The target is nucleoside 2-deoxyribosyltransferase from a marine sediment metagenome.

Target sequence: MNIYLAGRFSTGHRLRVIRRQLEDLGHVVTSTWLDESSSLSFEKLTDDERRRFAARDLVDVRRSQILALDLLLPPSRGGCEVEFGFALSSPRYKTTYIVGAPRNIFHFLAAKTFGTWEELICHVKKQTLQRQQ

Starting minibinder sequence: SEALAEFLINNVDKDDVLKLFQAALSIFKEEAKGGYVSPSLVLQLEVLIDYYDDANKKGVSTDDLIRFTVDLIFELIGEYERNKAARNQ

The predicted pose of the binder on its target:
Amino acid sequence: MNIYLAGRFSTGHRLRVIRRQLEDLGHVVTSTWLDESSSLSFEKLTDDERRRFAARDLVDVRRSQILALDLLLPPSRGGCEVEFGFALSSPRYKTTYIVGAPRNIFHFLAAKTFGTWEELICHVKKQTLQRQQ
Amino acid sequence: SEALAEFLINNVDKDDVLKLFQAALSIFKEEAKGGYVSPSLVLQLEVLIDYYDDANKKGVSTDDLIRFTVDLIFELIGEYERNKAARNQ
Repeated sequence: MNIYLAGRFSTGHRLRVIRRQLEDLGHVVTSTWLDESSSLSFEKLTDDERRRFAARDLVDVRRSQILALDLLLPPSRGGCEVEFGFALSSPRYKTTYIVGAPRNIFHFLAAKTFGTWEELICHVKKQTLQRQQ
Repeated sequence: SEALAEFLINNVDKDDVLKLFQAALSIFKEEAKGGYVSPSLVLQLEVLIDYYDDANKKGVSTDDLIRFTVDLIFELIGEYERNKAARNQ
């Protein structure tokens, strides 16, 4: 399955570990923003670069079947909230998951909420095995 | 859109598919200037086409990229048709 990992930029280290675990299970993580450890901060980007990064992140959501939103820390600038809303409104159905506590009314539109990433990975692993039967 | 994507996947050389997508991008860039389609959707189309040109780096198959790109092109066609109809009212 193609999975988009959404979260504030500062969670990148955790989400790269999660990406590796999902890839080991045979999934594809579409979040290319996780490879931007050398990326400039928001304040150092030009407006054209900001537009291009935003479009890229939305394309990465488009090419996923699952979006998983990390809410273990509050969103910094809210970009991951926009990605969550984009996935919810997609004309092609996308499963939306949350890791952490819902914080606004839109988070209650998620298909499922998990307390930990380990619970989400276990859930995704269980579904993969059931589909392979 | 699924029928067109499968036709392109199965019947058209991948380099010719890329040329088709680049031509579509050029058309929609002009339509965005005219206000008939969202510049944001056109930029997303451009990004998908860049992924197609370098598919191995993104971890997604070329066939899947064709499906996503055709799907977005149909969204753009729909947006164009709605805005054209509204303007000609």

All structures and binding outcomes here are computed predictions, not measurements.

## Round 1

What does L48M/V60A/D71W/E75Q do to the starting binder? Its L48 rests against target V59, its V60 grazes target R63, and its D71 and E75 form salt bridges with target R92 and R62, respectively.

Result: The modelled interaction gets weaker, so the start remains the running best. M48 keeps the V59 contact and W71 lies against target R62 and P91, but A60 and Q75 have no steady partner. Losing the salt bridges is a likely cause, though no substitution is isolated.

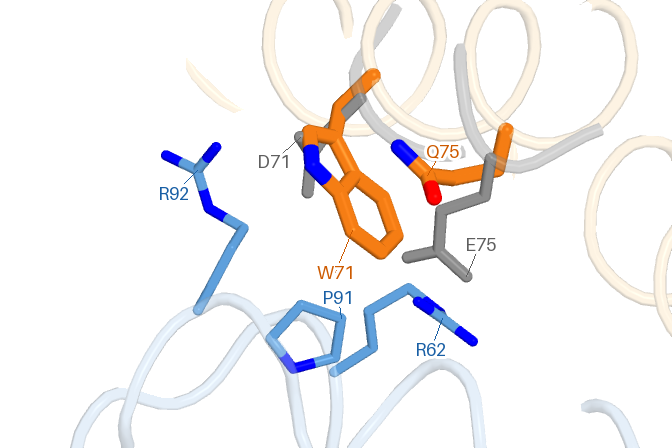
D71W/E75Q near target R62, P91 and R92, with old side chains gray, new ones orange and target residues blue. The close-ups each come from a single predicted structure, whose polar contacts are dashed; the text follows the consensus of the predictions, so the two can differ.

## Round 2

How does L41I fare? Binder L41, in helix 3, only brushes target R62.

Result: The design ranks higher and becomes the running best. I41 is just as marginal against R62, so the contacts do not explain the gain.

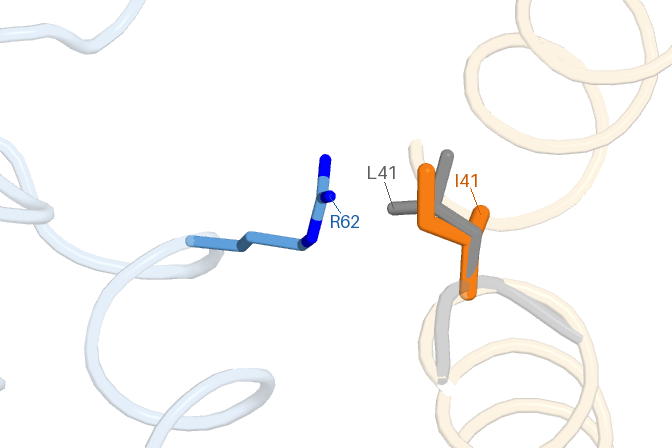
L41I beside target R62.

## Round 3

What happens when E2D shortens an acid in binder helix 1 that hardly reaches target R92?

Result: It ranks lower and is dropped. D2 gains a salt bridge with R92, as does binder E46 with target R52, but binder V47 loses target R52 and A55. That lost packing may outweigh the gains.

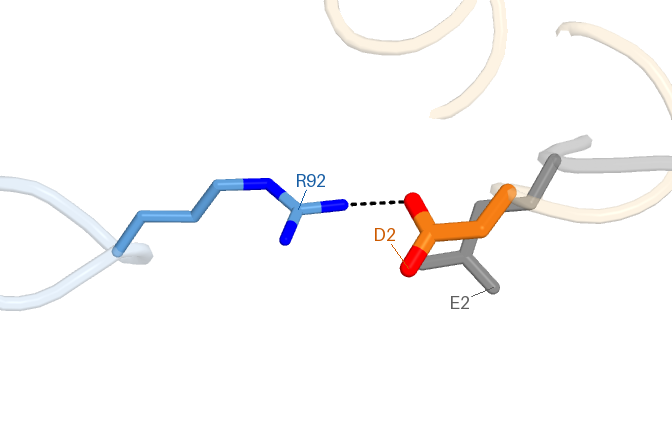
E2D beside target R92.

## Round 4

What follows from D50G/L65E? Binder D50, in helix 3, forms a salt bridge with target R52, while L65, in helix 4, grazes target R63.

Result: The ranking is about the same, and the running best stays. Neither new residue holds a target contact. Binder E46 now pairs with R52, perhaps standing in for D50.

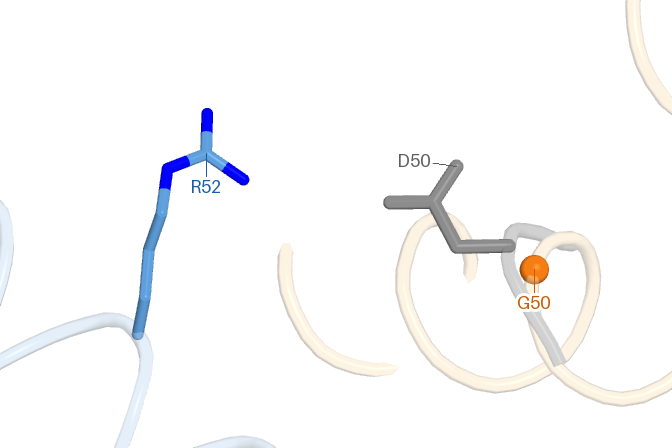
D50G beside target R52.

## Round 5

Where does E2D/L4M/L48M/D64Q rank? Binder E2 skims target R92 and L48 touches target V59, while L4 and D64 have no steady target partner.

Result: The modelled interaction gets stronger, and all four substitutions join the running best. D2 forms a salt bridge with R92, M48 spans target V59, R62 and R63, and Q64 hydrogen-bonds to target N2. M4 stays off the interface, and binder L72 now meets R62. Flexible methionine may suit the arginines' hydrocarbon stems, but no single substitution can be credited.

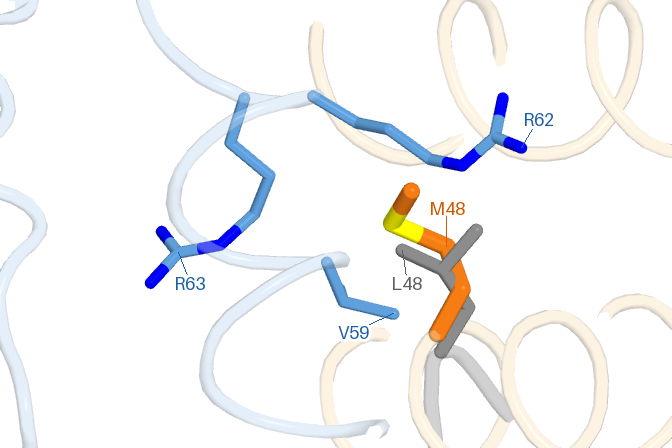
L48M among target V59, R62 and R63.

## Round 6

What is the effect of E79V, which removes a charge from binder helix 4? E79 has no lasting target contact.

Result: Little changes in rank, and E79 is retained. Valine also lacks a partner, which probably explains the indifference.

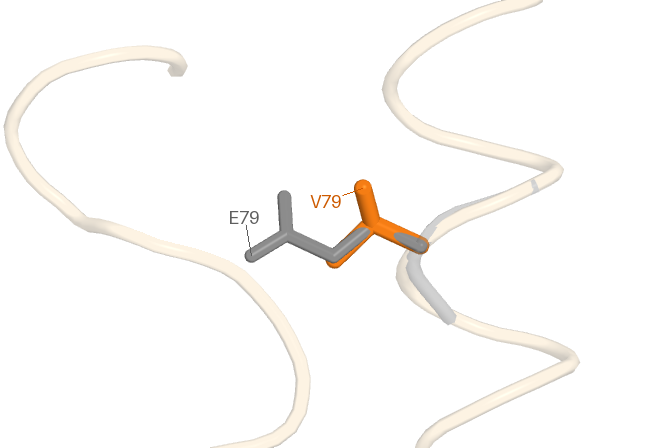
E79V, with no target residue close enough to draw.

## Round 7

How does the binder respond to Y51M/F68D? Its Y51, in helix 3, hydrogen-bonds to target T32 and D60 and lies against target V59 and R63. Its F68, in helix 4, also leans on R63.

Result: This pair ranks lower and is set aside. D68 adds a salt bridge with R63, but M51 keeps only V59. Binder M48 loses target R62 and R63, and binder Q64 loses target N2. The missing tyrosine hydroxyl may contribute, though either substitution could be responsible.

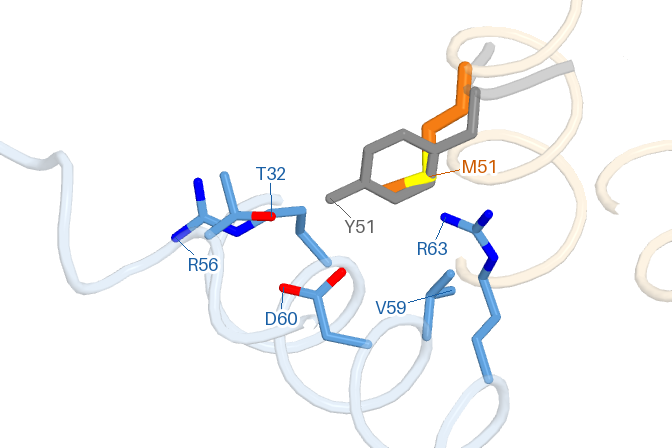
Y51M among target T32, R56, V59, D60 and R63.

## Round 8

What does L43Y do in binder helix 3, where leucine nestles against target R51, R52 and A55?

Result: The modelled interaction weakens, so L43 stays. Tyrosine keeps only R51, and binder Q64 loses its hydrogen bond to target N2, although binder V47 regains A55. The ring seems to fit this patch less well than leucine.

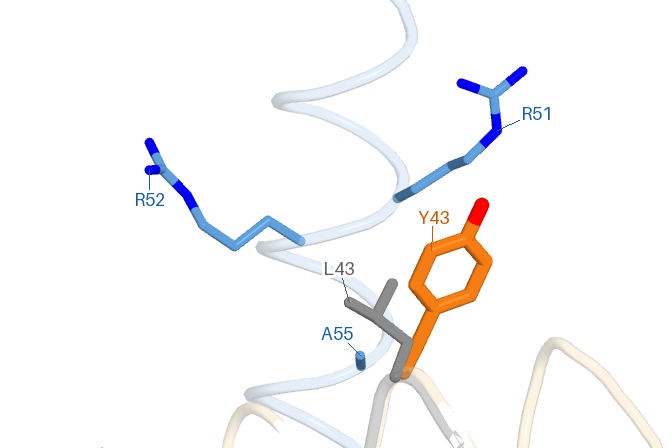
L43Y near target R51, R52 and A55.

## Round 9

How does L72F compare with the running best? Binder L72, in helix 4, sits against target R62.

Result: It ranks far lower and is discarded. F72 still touches R62, but binder M48 loses target R63. The larger ring may disturb neighbouring packing.

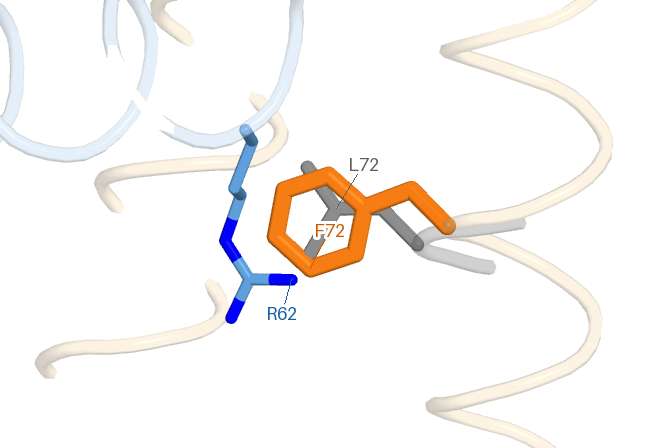
L72F beside target R62.

## Round 10

What comes of I41L/R67G? Binder I41 brushes target R62, and binder R67, in helix 4, has no steady target contact.

Result: The pair ranks higher and gives the new running best. The restored L41 still only brushes R62, and G67 has no partner, so contacts offer no explanation. Removing a positive charge might help against this arginine-rich site, but R67G is not tested alone.

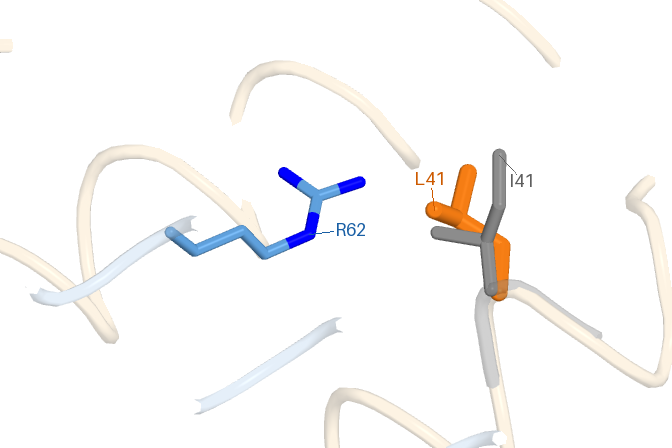
I41L beside target R62.

## Round 11

What if Y51E puts an acid in place of the binder tyrosine? Y51 hydrogen-bonds to target T32 and D60 and rests against T32, V59 and R63.

Result: The modelled interaction is weaker, and Y51 is kept. E51 forms a salt bridge with R63 but sits near the negative D60. Repulsion, together with lost hydrogen bonds and packing, probably outweighs that bridge.

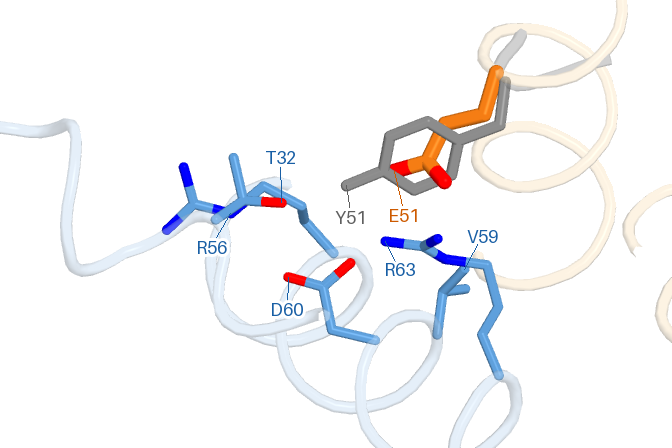
Y51E among target T32, R56, V59, D60 and R63.

## Round 12

How does M48I/Q64L fare? Binder M48 reaches across target V59, R62 and R63, and binder Q64 hydrogen-bonds to target N2.

Result: The design ranks much lower, and neither substitution is kept. I48 reaches only V59, while L64 merely grazes N2. Isoleucine's shorter reach and the loss of the glutamine amide may both matter.

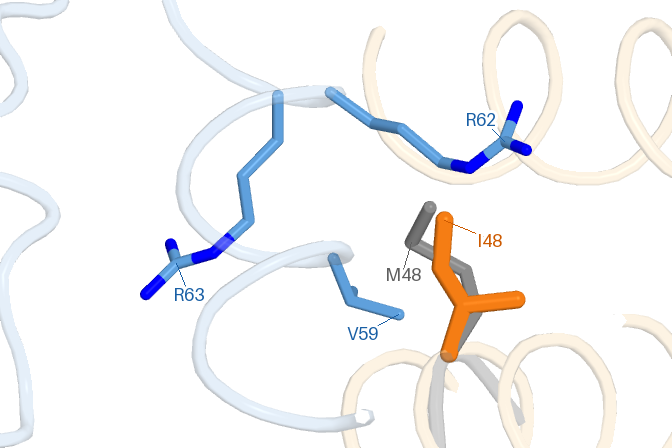
M48I among target V59, R62 and R63.

## Round 13

What does D50E do by lengthening the binder acid that pairs with target R52?

Result: The modelled interaction is essentially unchanged, so D50 stays. Glutamate makes the same salt bridge. Together with round 4, this suggests a tolerant position.

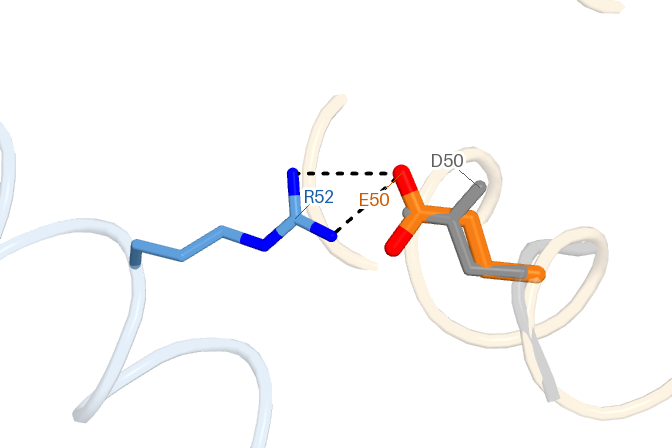
D50E beside target R52.

## Round 14

Where does Q44F/E46P/Y51W/E75D rank? Binder Q44 touches target A55, L58 and V59 and hydrogen-bonds to target R62, and binder E46 skims target R52. Binder Y51 engages target T32, V59, D60 and R63, while binder E75 forms a salt bridge with R62.

Result: It falls far below the running best and is dropped. The binder cannot be placed reliably, so its new contacts are unknown. Proline may disrupt helix 3, or the bulky rings may crowd the interface.

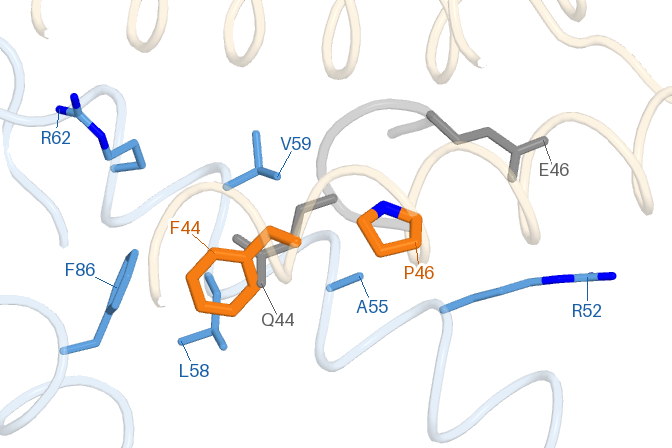
Q44F/E46P near target R52, A55, L58, V59, R62 and F86.

## Round 15

What does L72F do now that the binder carries L41 and G67? L72 still rests on target R62.

Result: The variant ranks lower, and leucine stays. As in round 9, F72 keeps R62 while binder M48 loses target R63, supporting the idea that the ring unsettles nearby packing.

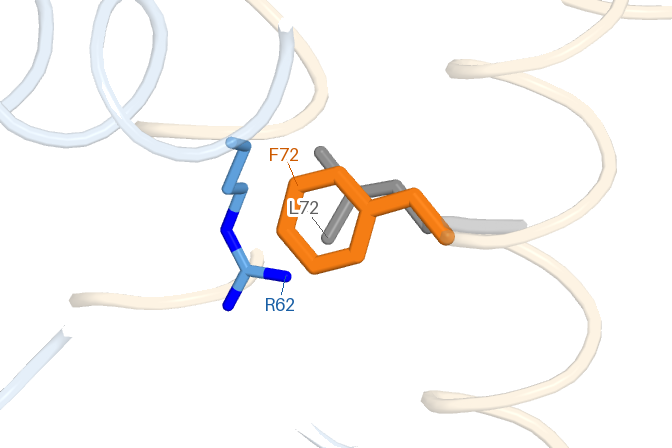
L72F next to target R62.

## Round 16

How does Q44D/V47Q affect the interface? In binder helix 3, Q44 contacts target A55, L58 and V59 and hydrogen-bonds to R62, while V47 lies against target R52, R56 and V59.

Result: The modelled interaction gets far weaker, leaving the running best in place. No dependable bound arrangement emerges. A charge and a polar amide plausibly suit the nonpolar patch around target V59 poorly, though their effects cannot be separated.

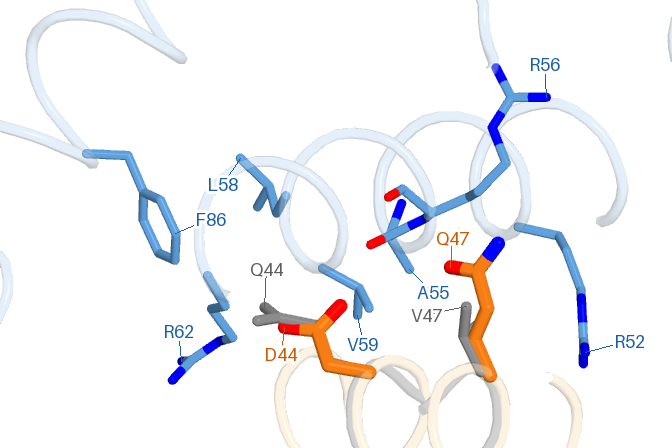
Q44D/V47Q laid onto the earlier design's pose, with target R52, A55, R56, L58, V59, R62 and F86.

## Round 17

What happens with V47I/E75Y? Binder V47 touches target R52, R56 and V59, and binder E75 pairs with target R62.

Result: It ranks lower and is not carried forward. I47 trades R52 for target A55, Y75 rests on target P91, and binder M48 loses target R63. The missing R62 salt bridge is a plausible cause, as in round 1, but is not isolated.

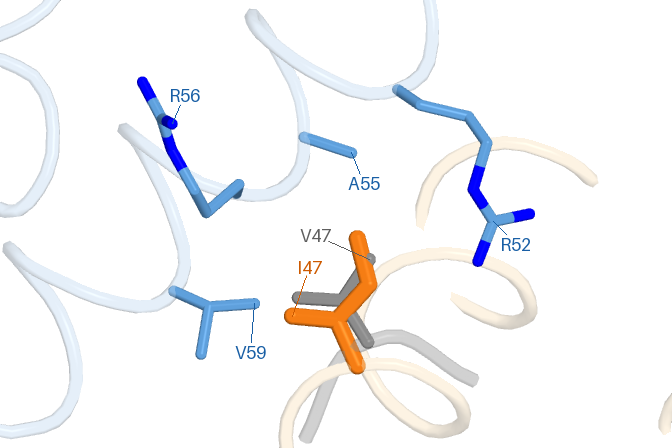
V47I among target R52, A55, R56 and V59.

## Round 18

What does L41Y change, given that binder L41 only brushes target R62?

Result: The ranking holds about level, and L41 stays. Tyrosine also just grazes R62, so its ring seems to add little. Binder L72 loses its R62 contact without an evident cost.

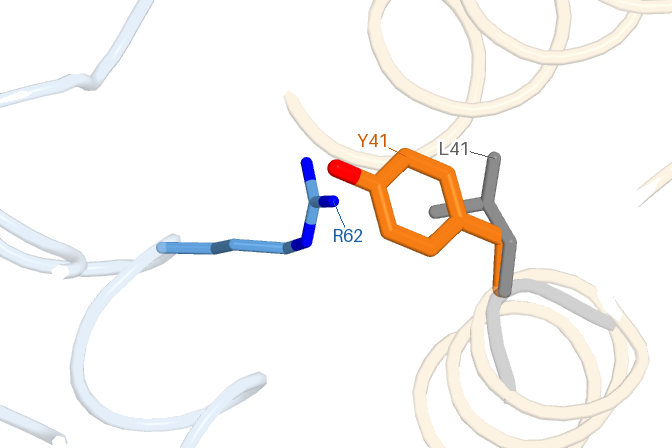
L41Y beside target R62.

## The overall best

The round 10 design is the overall best. It differs from the start by E2D/L4M/L48M/D64Q/R67G, ranks far higher, and has a confidently predicted interface.

Final sequence: SDAMAEFLINNVDKDDVLKLFQAALSIFKEEAKGGYVSPSLVLQLEVMIDYYDDANKKGVSTDQLIGFTVDLIFELIGEYERNKAARNQ

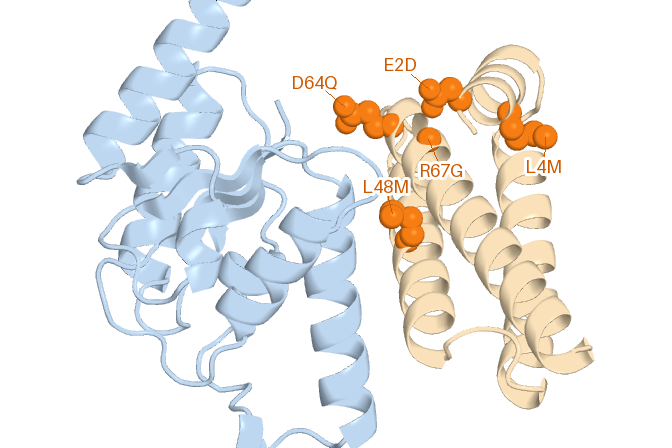
The whole final complex, with the target pale blue, the binder pale orange and side chains that differ from the start as orange spheres.

## What does this target want from a binder?

The predictions favor a helix 3 that covers target A55, V59 and the surrounding arginine stems, using leucine at binder position 43, compact valine at 47 and flexible methionine at 48. Binder Q44 and Y51 combine packing with hydrogen bonds, the glutamine to target R62 and the tyrosine to target T32 and D60.

Around this core, the favored binder has Q64 bonding to target N2, F68 against target R62 and R63, and L72 beside R62. Its acids at 2 and 71 pair with target R92, and the one at 75 with R62. Several of these preferences rest on grouped substitutions. Binder positions 50 and 79 appear tolerant.

The predictions disfavor aromatic rings at binder positions 43 and 72 and an acid at 51. With less certainty, they argue against polar replacements for V47, an acid at 44, isoleucine at 48 and removing the acids at 71 and 75. An added salt bridge is no assurance of a stronger modelled interaction when packing or hydrogen bonds are lost with it.